The site on the molybdopterin synthase sulfur carrier subunit from Marinagarivorans poses a mixed chemical problem. Its strands present phenylalanine rings, while nearby loops offer backbone groups, amides and charges of both signs. A binder has to cover the greasy surface and also compensate the polar groups for any water it displaces.

The target sequence is: MSSIKLCFFAALSESLGVRDENYPLDSTISLDALKKALTQRGQHWQALADPSILCAINQEMAAGNPDINPNDEVAFFPPVTGG

The starting design, a 94-residue minibinder, is: GIFELVATQVLAYDRDGDRLTFLVQAEVEDEDTGRTKSKVLKFEADAEDEDVDEDDIDRWYAELERSHDNGDRVKLIFRVRDGRLVLVDLIVLN

The predicted pose of the binder on its target:
């Protein structure tokens, strides 16, 4: 069984009620597809749809709509304030 | 072994009891190419580990909060365990 590791931080993790989870994934999907699947979980998951939320995939800041593969690590977090 | 790097920014941090998880941005040199690449690195610390106690967690959490708010750089001293970056010490840079 293959999965990705999802991590959520700061006010985002508080809004979602989860810090991390293993998300089953057997094949490549796009970042947009992952976000869509997550936001469809329920109303409080709409926090992830905020365009200010940043994403890192395997230690690199995501730009555009990159692919996500099984065994990847994906982190979502809000931007640093004051910028 | 023990490694160190300087993080240019603390991007996010969380605490769950005596466990810390945080993200930093750091410039890391690729030894094969000699180029510097910007990375987002996840670090962990847990007082249940043999080298870390609750006072370390308390101090590091406060330092992460200040550095996140102030934009301070931090030096991170860490081990690599099963692909995870496990914090040994954190030093706020002036």
């Amino acid at each position: 069984m293959s999965s990705i590791k999802l991590c959520f931080f700061a006010a985002l993790s508080e809004s979602l009620g989860v810090r991390d989870e293993n998300y089953p994934l057997d094949s490549t999907i796009s970042l947009d597809a992952l976000k869509k699947a997550l936001t469809q979980r329920g109303q409080h998951w709409q926090a992830l749809a905020d365009p200010s939320i940043l994403c890192a995939i395997n230690q690199e800041m995501a730009a555009g709509n990159p692919d996500i593969n099984p065994n990847d690590e994906v982190a979502f977090f809000p931007p640093v304030t004051g910028g | 072994g023990i490694f160190e790097l300087v993080a240019t920014q603390v991007l996010a941090y969380d605490r769950d009891g005596d466990r810390l998880t945080f993200l930093v941005q750091a410039e890391v040199e690729d030894e094969d190419t000699g180029r510097t690449k910007s990375k987002v690195l996840k670090f962990e610390a847990d007082a249940e580990d043999e080298d870390v106690d609750e006072d370390d967690i308390d101090r590091w959490y406060a330092e992460l909060e200040r550095s996140h708010d102030n934009g301070d750089r931090v030096k991170l001293i860490f081990r690599v365990r099963d692909g995870r970056l496990v914090l040994v010490d954190l030093i706020v840079l002036n």

Nothing here rests on measurement; every structure and every effect on binding is predicted. At the start, the binder's first two strands lie against target Phe9 and Phe77, its third strand runs past target Gln59 and Glu60, and a helix reaches target Val80.

## Trial 1: Asp14Asn

Binder Asp14, on the first strand, rests against target Phe9 and hydrogen bonds to target Ser13 and the Ala10 backbone. If Asp14Asn is applied, binding is predicted to go up sharply. Asn14 keeps the Phe9 and Ala10 contacts and trades Ser13 for a hydrogen bond to the backbone of target Phe8. An amide can donate as well as accept hydrogen bonds, and it probably costs less to bury beside a ring than a carboxylate does. This becomes the best design so far.

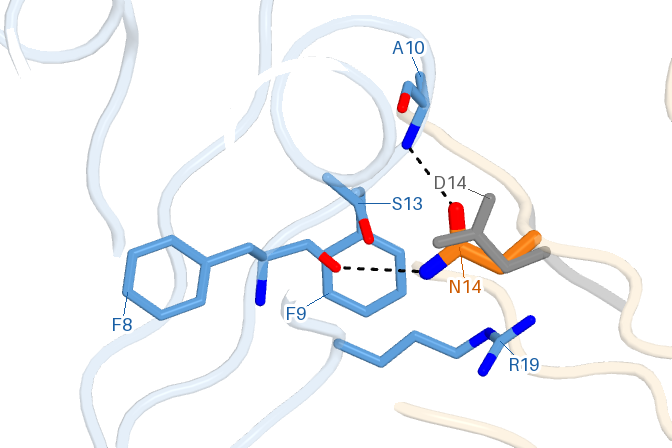
Asp14Asn, with the old side chain in gray, the new one in orange, and target Phe8, Phe9, Ala10, Ser13 and Arg19 in blue. In every panel, a dashed line is a polar contact in that particular model; some don't hold up in repeat predictions, and the text doesn't count them.

## Trial 2: Ala12Lys and Phe22Trp

Binder Ala12 sits against target Phe9 and Phe77, while binder Phe22, on the second strand, only grazes Phe9. With Ala12Lys and Phe22Trp in place, the binder is expected to bind much worse, and both changes are dropped. No reliable bound arrangement emerges. I suspect a long, charged lysine fits poorly against the two rings, but its effect cannot be separated from the tryptophan's.

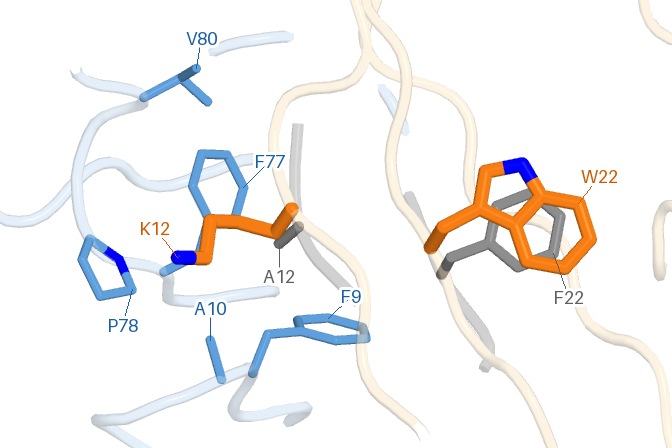
Ala12Lys and Phe22Trp, with target Phe9, Ala10, Phe77, Pro78 and Val80.

## Trial 3: Val40Met

On the third strand, binder Val40 nestles against target Ala56 and Gln59 and shares a backbone-to-backbone hydrogen bond with Gln59. Under Val40Met, the predicted affinity moves steeply downward, so valine stays. The variant cannot be placed on the target with confidence. Valine's short, branched side chain favors a strand and may let the backbones approach more closely than methionine would.

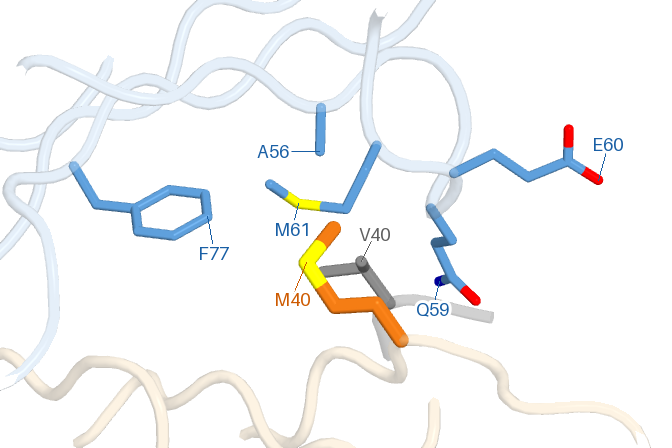
Val40Met, with target Ala56, Gln59, Glu60, Met61 and Phe77.

## Trial 4: Leu41Phe

Consider Leu41Phe, at the next binder position, where leucine leans on target Gln59. Relative to the best design so far, the computed affinity is essentially neither raised nor lowered, and leucine is retained. The new ring only brushes Gln59, and binder Lys42 loses its packing against target Phe9. Apparently the extra bulk buys nothing, and those contacts can loosen at little cost.

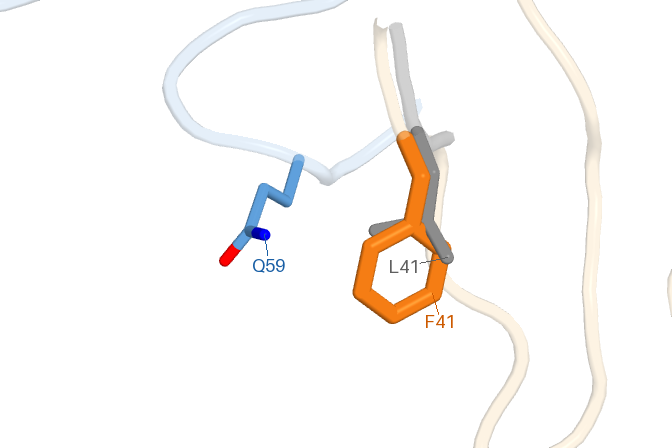
Leu41Phe beside target Gln59.

## Trial 5: Asn14Glu and Lys39Glu

Binder Asn14 bonds to the target backbone at Phe8 and Ala10 and touches Phe9. Binder Lys39, initially paired with target Glu60, now lies against target Gln59. Here's my read on Asn14Glu with Lys39Glu: a large predicted loss in affinity, so neither is kept. The complex is too uncertain to assign contacts. Glu14 would give up the amide's hydrogen bond donor, and Glu39 would put negative charge near Glu60; either could be responsible.

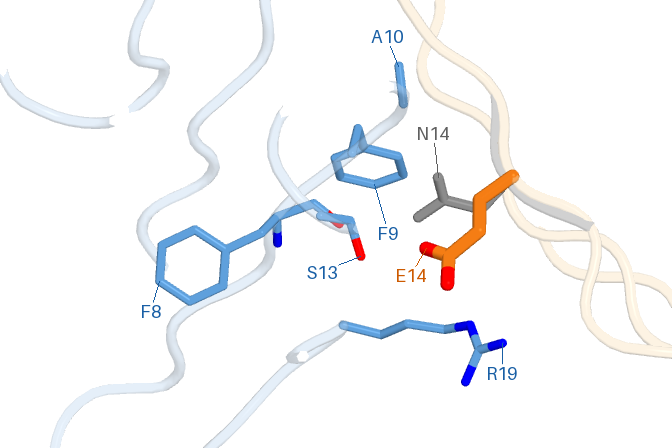
Asn14Glu laid onto the earlier design's pose, with target Phe8, Phe9, Ala10, Ser13 and Arg19.

## Trial 6: Leu23Ser

Binder Leu23 reaches from the second strand to both target Phe9 and Phe77. Basically, Leu23Ser pushes predicted binding far downward, and leucine stays. The variant finds no convincing seat on the target. Serine is small and polar, so it probably leaves bare the aromatic surface that leucine covers.

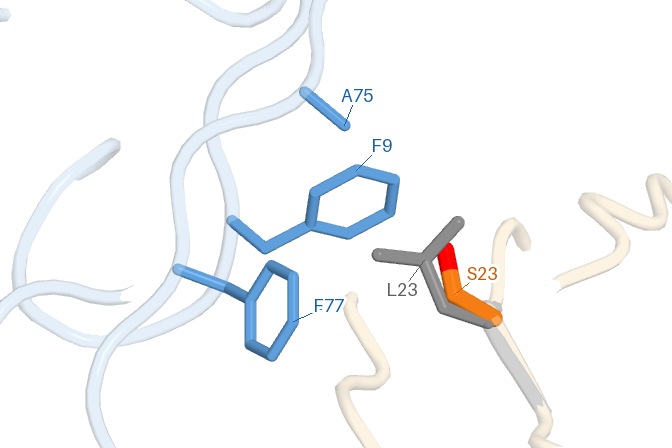
Leu23Ser superimposed on the earlier design's pose, with target Phe9, Ala75 and Phe77.

## Trial 7: Leu11Ile

Binder Leu11, on the first strand, lies against target Phe77. If Leu11Ile is applied, binding is expected to drop a long way, so the change is discarded. Ile11 still contacts Phe77, but binder Ala12 loses that ring and binder Lys39 comes off target Gln59. The two side chains are isomers, which points to shape: branching closer to the backbone may shift how the whole sheet sits.

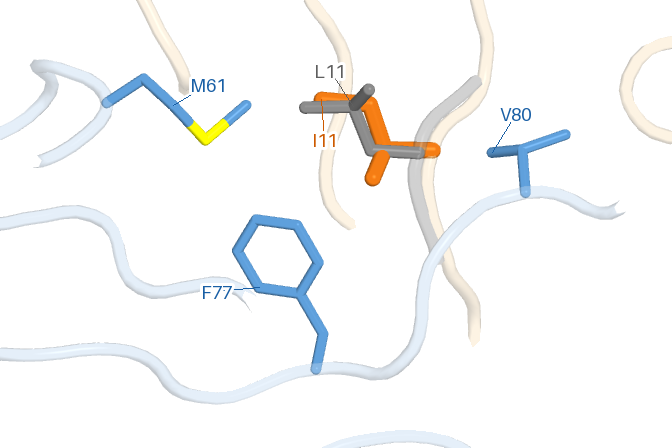
Leu11Ile, with target Met61, Phe77 and Val80.

## Trial 8: Gln9Val

Binder Gln9, earlier in the same strand, makes only glancing contact with target Val80. With Gln9Val in place, the modelled binder holds the target far less well, and glutamine remains. There is no trustworthy pose to inspect, and the faint original contact does not explain so large a loss.

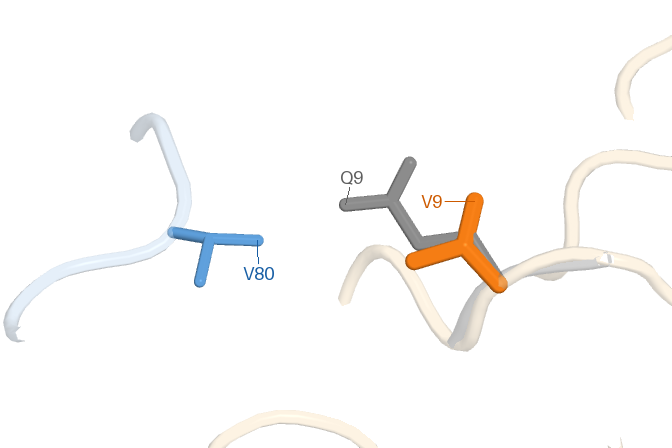
Gln9Val laid onto the earlier design's pose, near target Val80.

## Trial 9: Lys37Trp

Binder Lys37, on the third strand, forms a salt bridge with target Glu60. Under Lys37Trp, the computed affinity moves downward, so lysine is kept. Tryptophan finds no lasting partner, and the contacts of binder Lys39 with target Gln59 and binder His68 with target Val80 also disappear. The likely cost is giving up a charge pair with nothing to replace it.

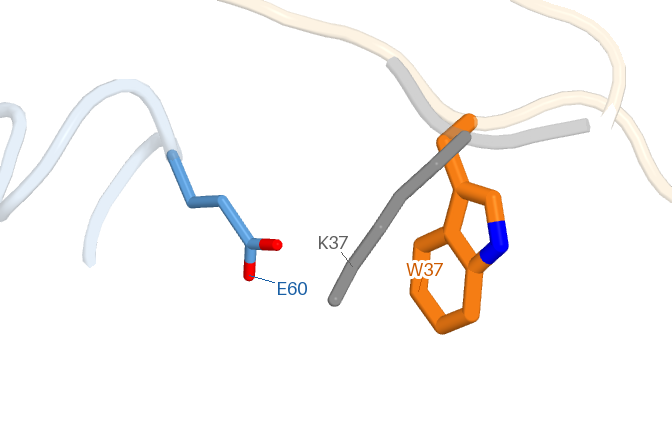
Lys37Trp with target Glu60.

## Trial 10: Tyr13Glu

Consider Tyr13Glu on the binder's first strand, where tyrosine just skims target Phe9 and Ala10. Against the best design so far, predicted affinity is greatly lowered, and the change is set aside. Glu13 retains only a light touch on Ala10. The contacts say little about why; perhaps a charged residue with less preference for strands unsettles the segment carrying binder Ala12 and Asn14.

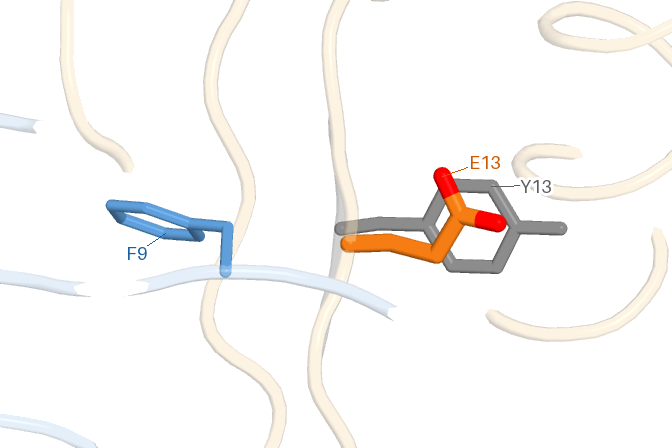
Tyr13Glu beside target Phe9.

## Trial 11: Ala12Ile

Binder Ala12, with its methyl against target Phe9 and Phe77, now changes alone. My read on Ala12Ile is a heavy loss in predicted affinity, so alanine stays. No well-defined complex results. Isoleucine is hydrophobic and should suit the rings chemically, so the likely problem is a lack of room.

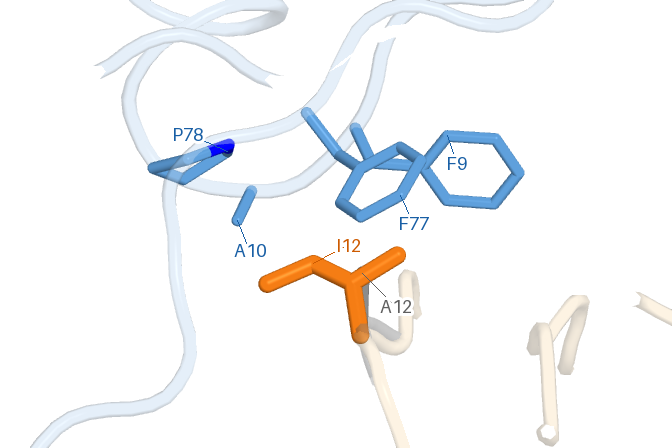
Ala12Ile, with target Phe9, Ala10, Phe77 and Pro78.

## Trial 12: Ser38Asp

Binder Ser38, on the third strand, scarcely reaches target Gln59. Basically, Ser38Asp leaves predicted binding about where it is, and serine is retained. Aspartate makes the same marginal contact. This side chain probably lies far enough from the target for the added charge to matter little.

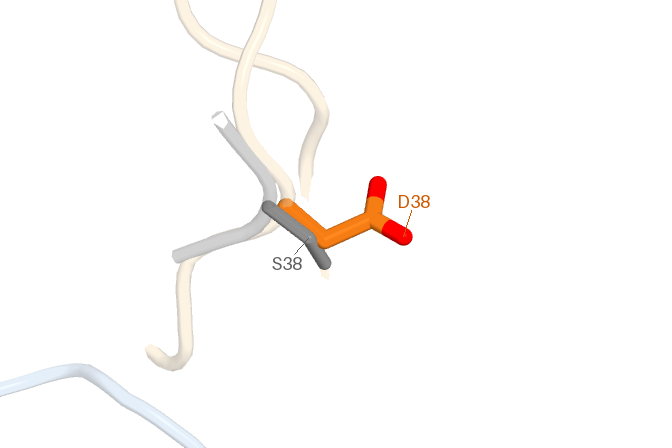
Ser38Asp, with no target residue close enough to be drawn.

## Trial 13: Leu11Met and Ala12Trp

Binder Leu11 and Ala12 both contact target Phe77, and Ala12 also meets target Phe9. If Leu11Met and Ala12Trp are applied together, modelled binding goes down sharply, and neither is carried forward. The binder's placement becomes uncertain. Crowding by tryptophan would fit the other replacements of Ala12, although methionine may contribute as well.

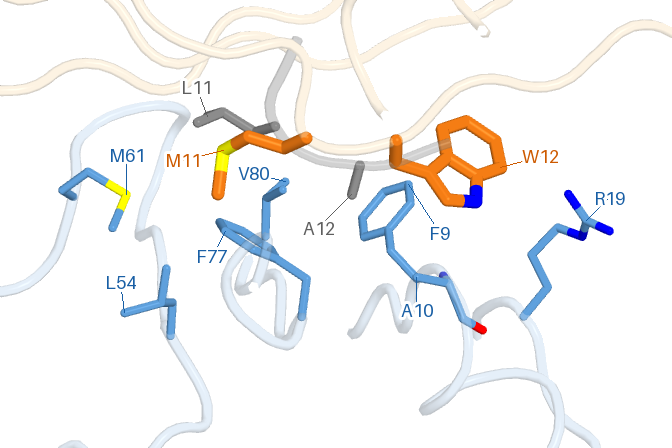
Leu11Met and Ala12Trp, with target residues including Phe9, Met61, Phe77 and Val80.

## Trial 14: Tyr13Ile

Binder Tyr13 is still in light contact with target Phe9 and Ala10. With Tyr13Ile in place, the binder is predicted to bind better, making this the best design so far. Ile13 itself only grazes Ala10. Next door, however, binder Asn14 now packs against and hydrogen bonds to target Arg19, while binder Asp16 loses its packing on that arginine. Isoleucine favors strands more than glutamate does, so I suspect it helps indirectly by positioning its neighbor.

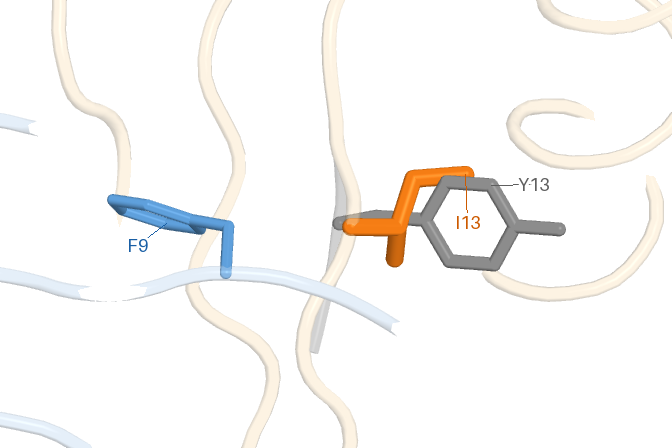
Tyr13Ile beside target Phe9.

## Trial 15: Asn14Ser and Leu23Val

Binder Asn14 now engages target Phe8, Phe9, Ala10 and Arg19, and binder Leu23 covers target Phe9 and Phe77. Under Asn14Ser and Leu23Val, the expected affinity moves far downward, and both are rejected. No dependable binding geometry remains. Each change shortens a side chain, so serine may miss the hydrogen bond partners, valine may fall short of the rings, or both.

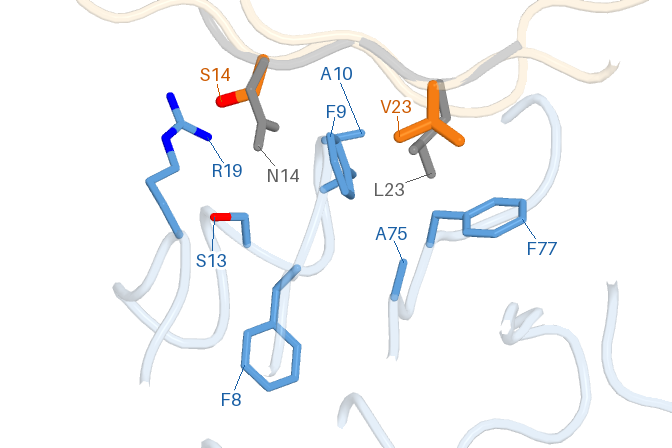
Asn14Ser and Leu23Val laid onto the earlier design's pose, with target residues including Phe8, Phe9, Ala10, Arg19 and Phe77.

## Trial 16: Ser38Leu and His68Gln

Consider Ser38Leu with His68Gln: binder Ser38 brushes target Gln59, and binder His68, on the helix, rests on target Val80. Relative to the best design so far, predicted affinity is raised, and both changes are carried forward. Leu38 still hardly meets Gln59, and Gln68 keeps the Val80 contact. These contacts do not explain the gain, and neither change can be credited alone.

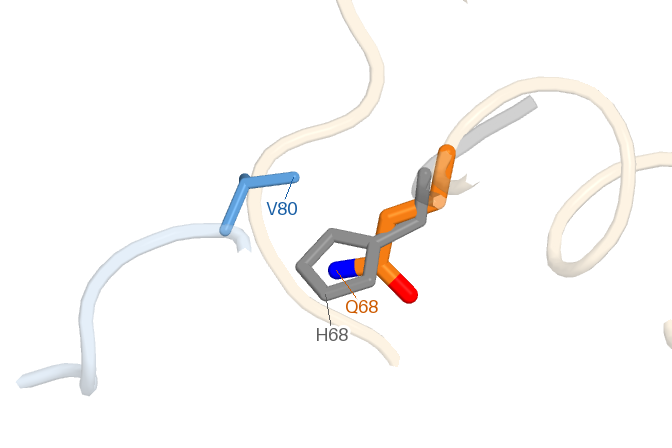
His68Gln beside target Val80.

## Trial 17: Ile13Lys

Binder Ile13 has only its slight contact with target Ala10. Here's my read on Ile13Lys: a loss in predicted affinity, so isoleucine stays. Lys13 skims target Phe9 and Ala10, and binder Asn14 loses its hydrogen bond to target Arg19. Meanwhile binder Asp16 regains packing on Arg19, binder Val40 picks up target Met61, and binder Lys42 is no longer close to the like charge of target Lys5. These apparently do not compensate. As with glutamate, a charged residue here may support the strand less well.

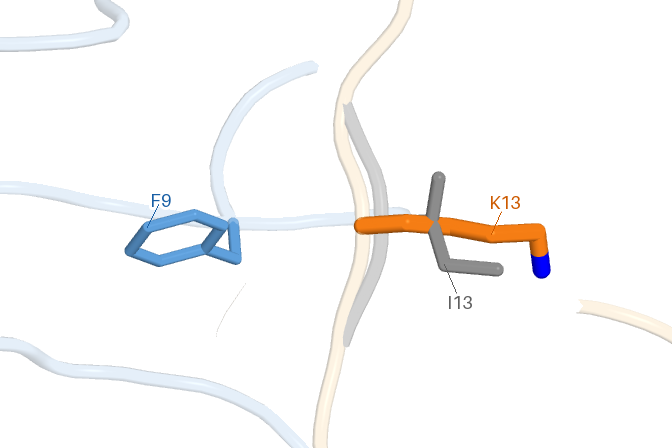
Ile13Lys beside target Phe9.

## The resulting design and what the target asks for

The best design overall carries Tyr13Ile, Asp14Asn, Ser38Leu and His68Gln. It is predicted to bind far better than the starting design, with a confidently modelled interface.

Its sequence is: GIFELVATQVLAINRDGDRLTFLVQAEVEDEDTGRTKLKVLKFEADAEDEDVDEDDIDRWYAELERSQDNGDRVKLIFRVRDGRLVLVDLIVLN

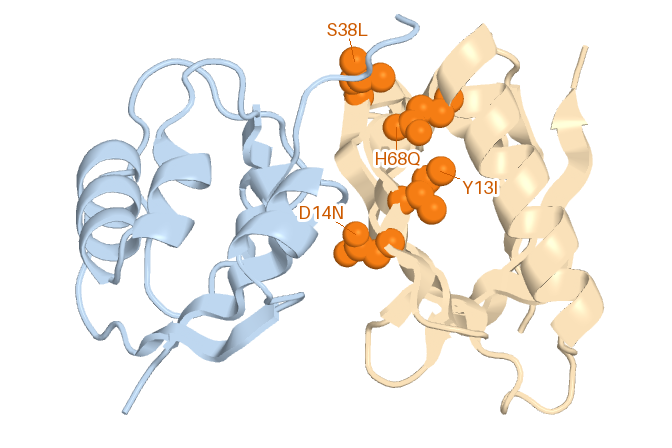
The whole final complex, with the target in pale blue, the binder in pale orange and the side chains that differ from the start as orange spheres.

The predictions favor a closely fitted hydrophobic cover for target Phe9 and Phe77, built from binder Leu11, Ala12 and Leu23, with Thr21 alongside. Shape appears to matter as much as greasiness, with leucine preferred at binder positions 11 and 23 and a very small side chain at 12. Beside this patch, they favor a neutral amide at binder position 14, bonding to the target's Phe8 and Ala10 backbone and to Arg19, and an uncharged, strand-forming residue such as isoleucine at 13.

Around that center, the favored design keeps compact Val40 paired with target Gln59, and salt bridges from binder Asp16, Lys37 and Lys42 to target Arg19, Glu60 and Glu73, respectively. Of those bridges, only the one from Lys37 is probed directly. Binder positions 38 and 41 look more tolerant, and Leu38 and Gln68 are favored as a pair.

On the binder, the predictions argue against bulk at 12, charge at 13, a carboxylate at 14, a small polar residue at 23 and tryptophan in place of Lys37. They also disfavor the seemingly mild Leu11Ile and Val40Met, as well as Gln9Val, even though that glutamine hardly touches the target.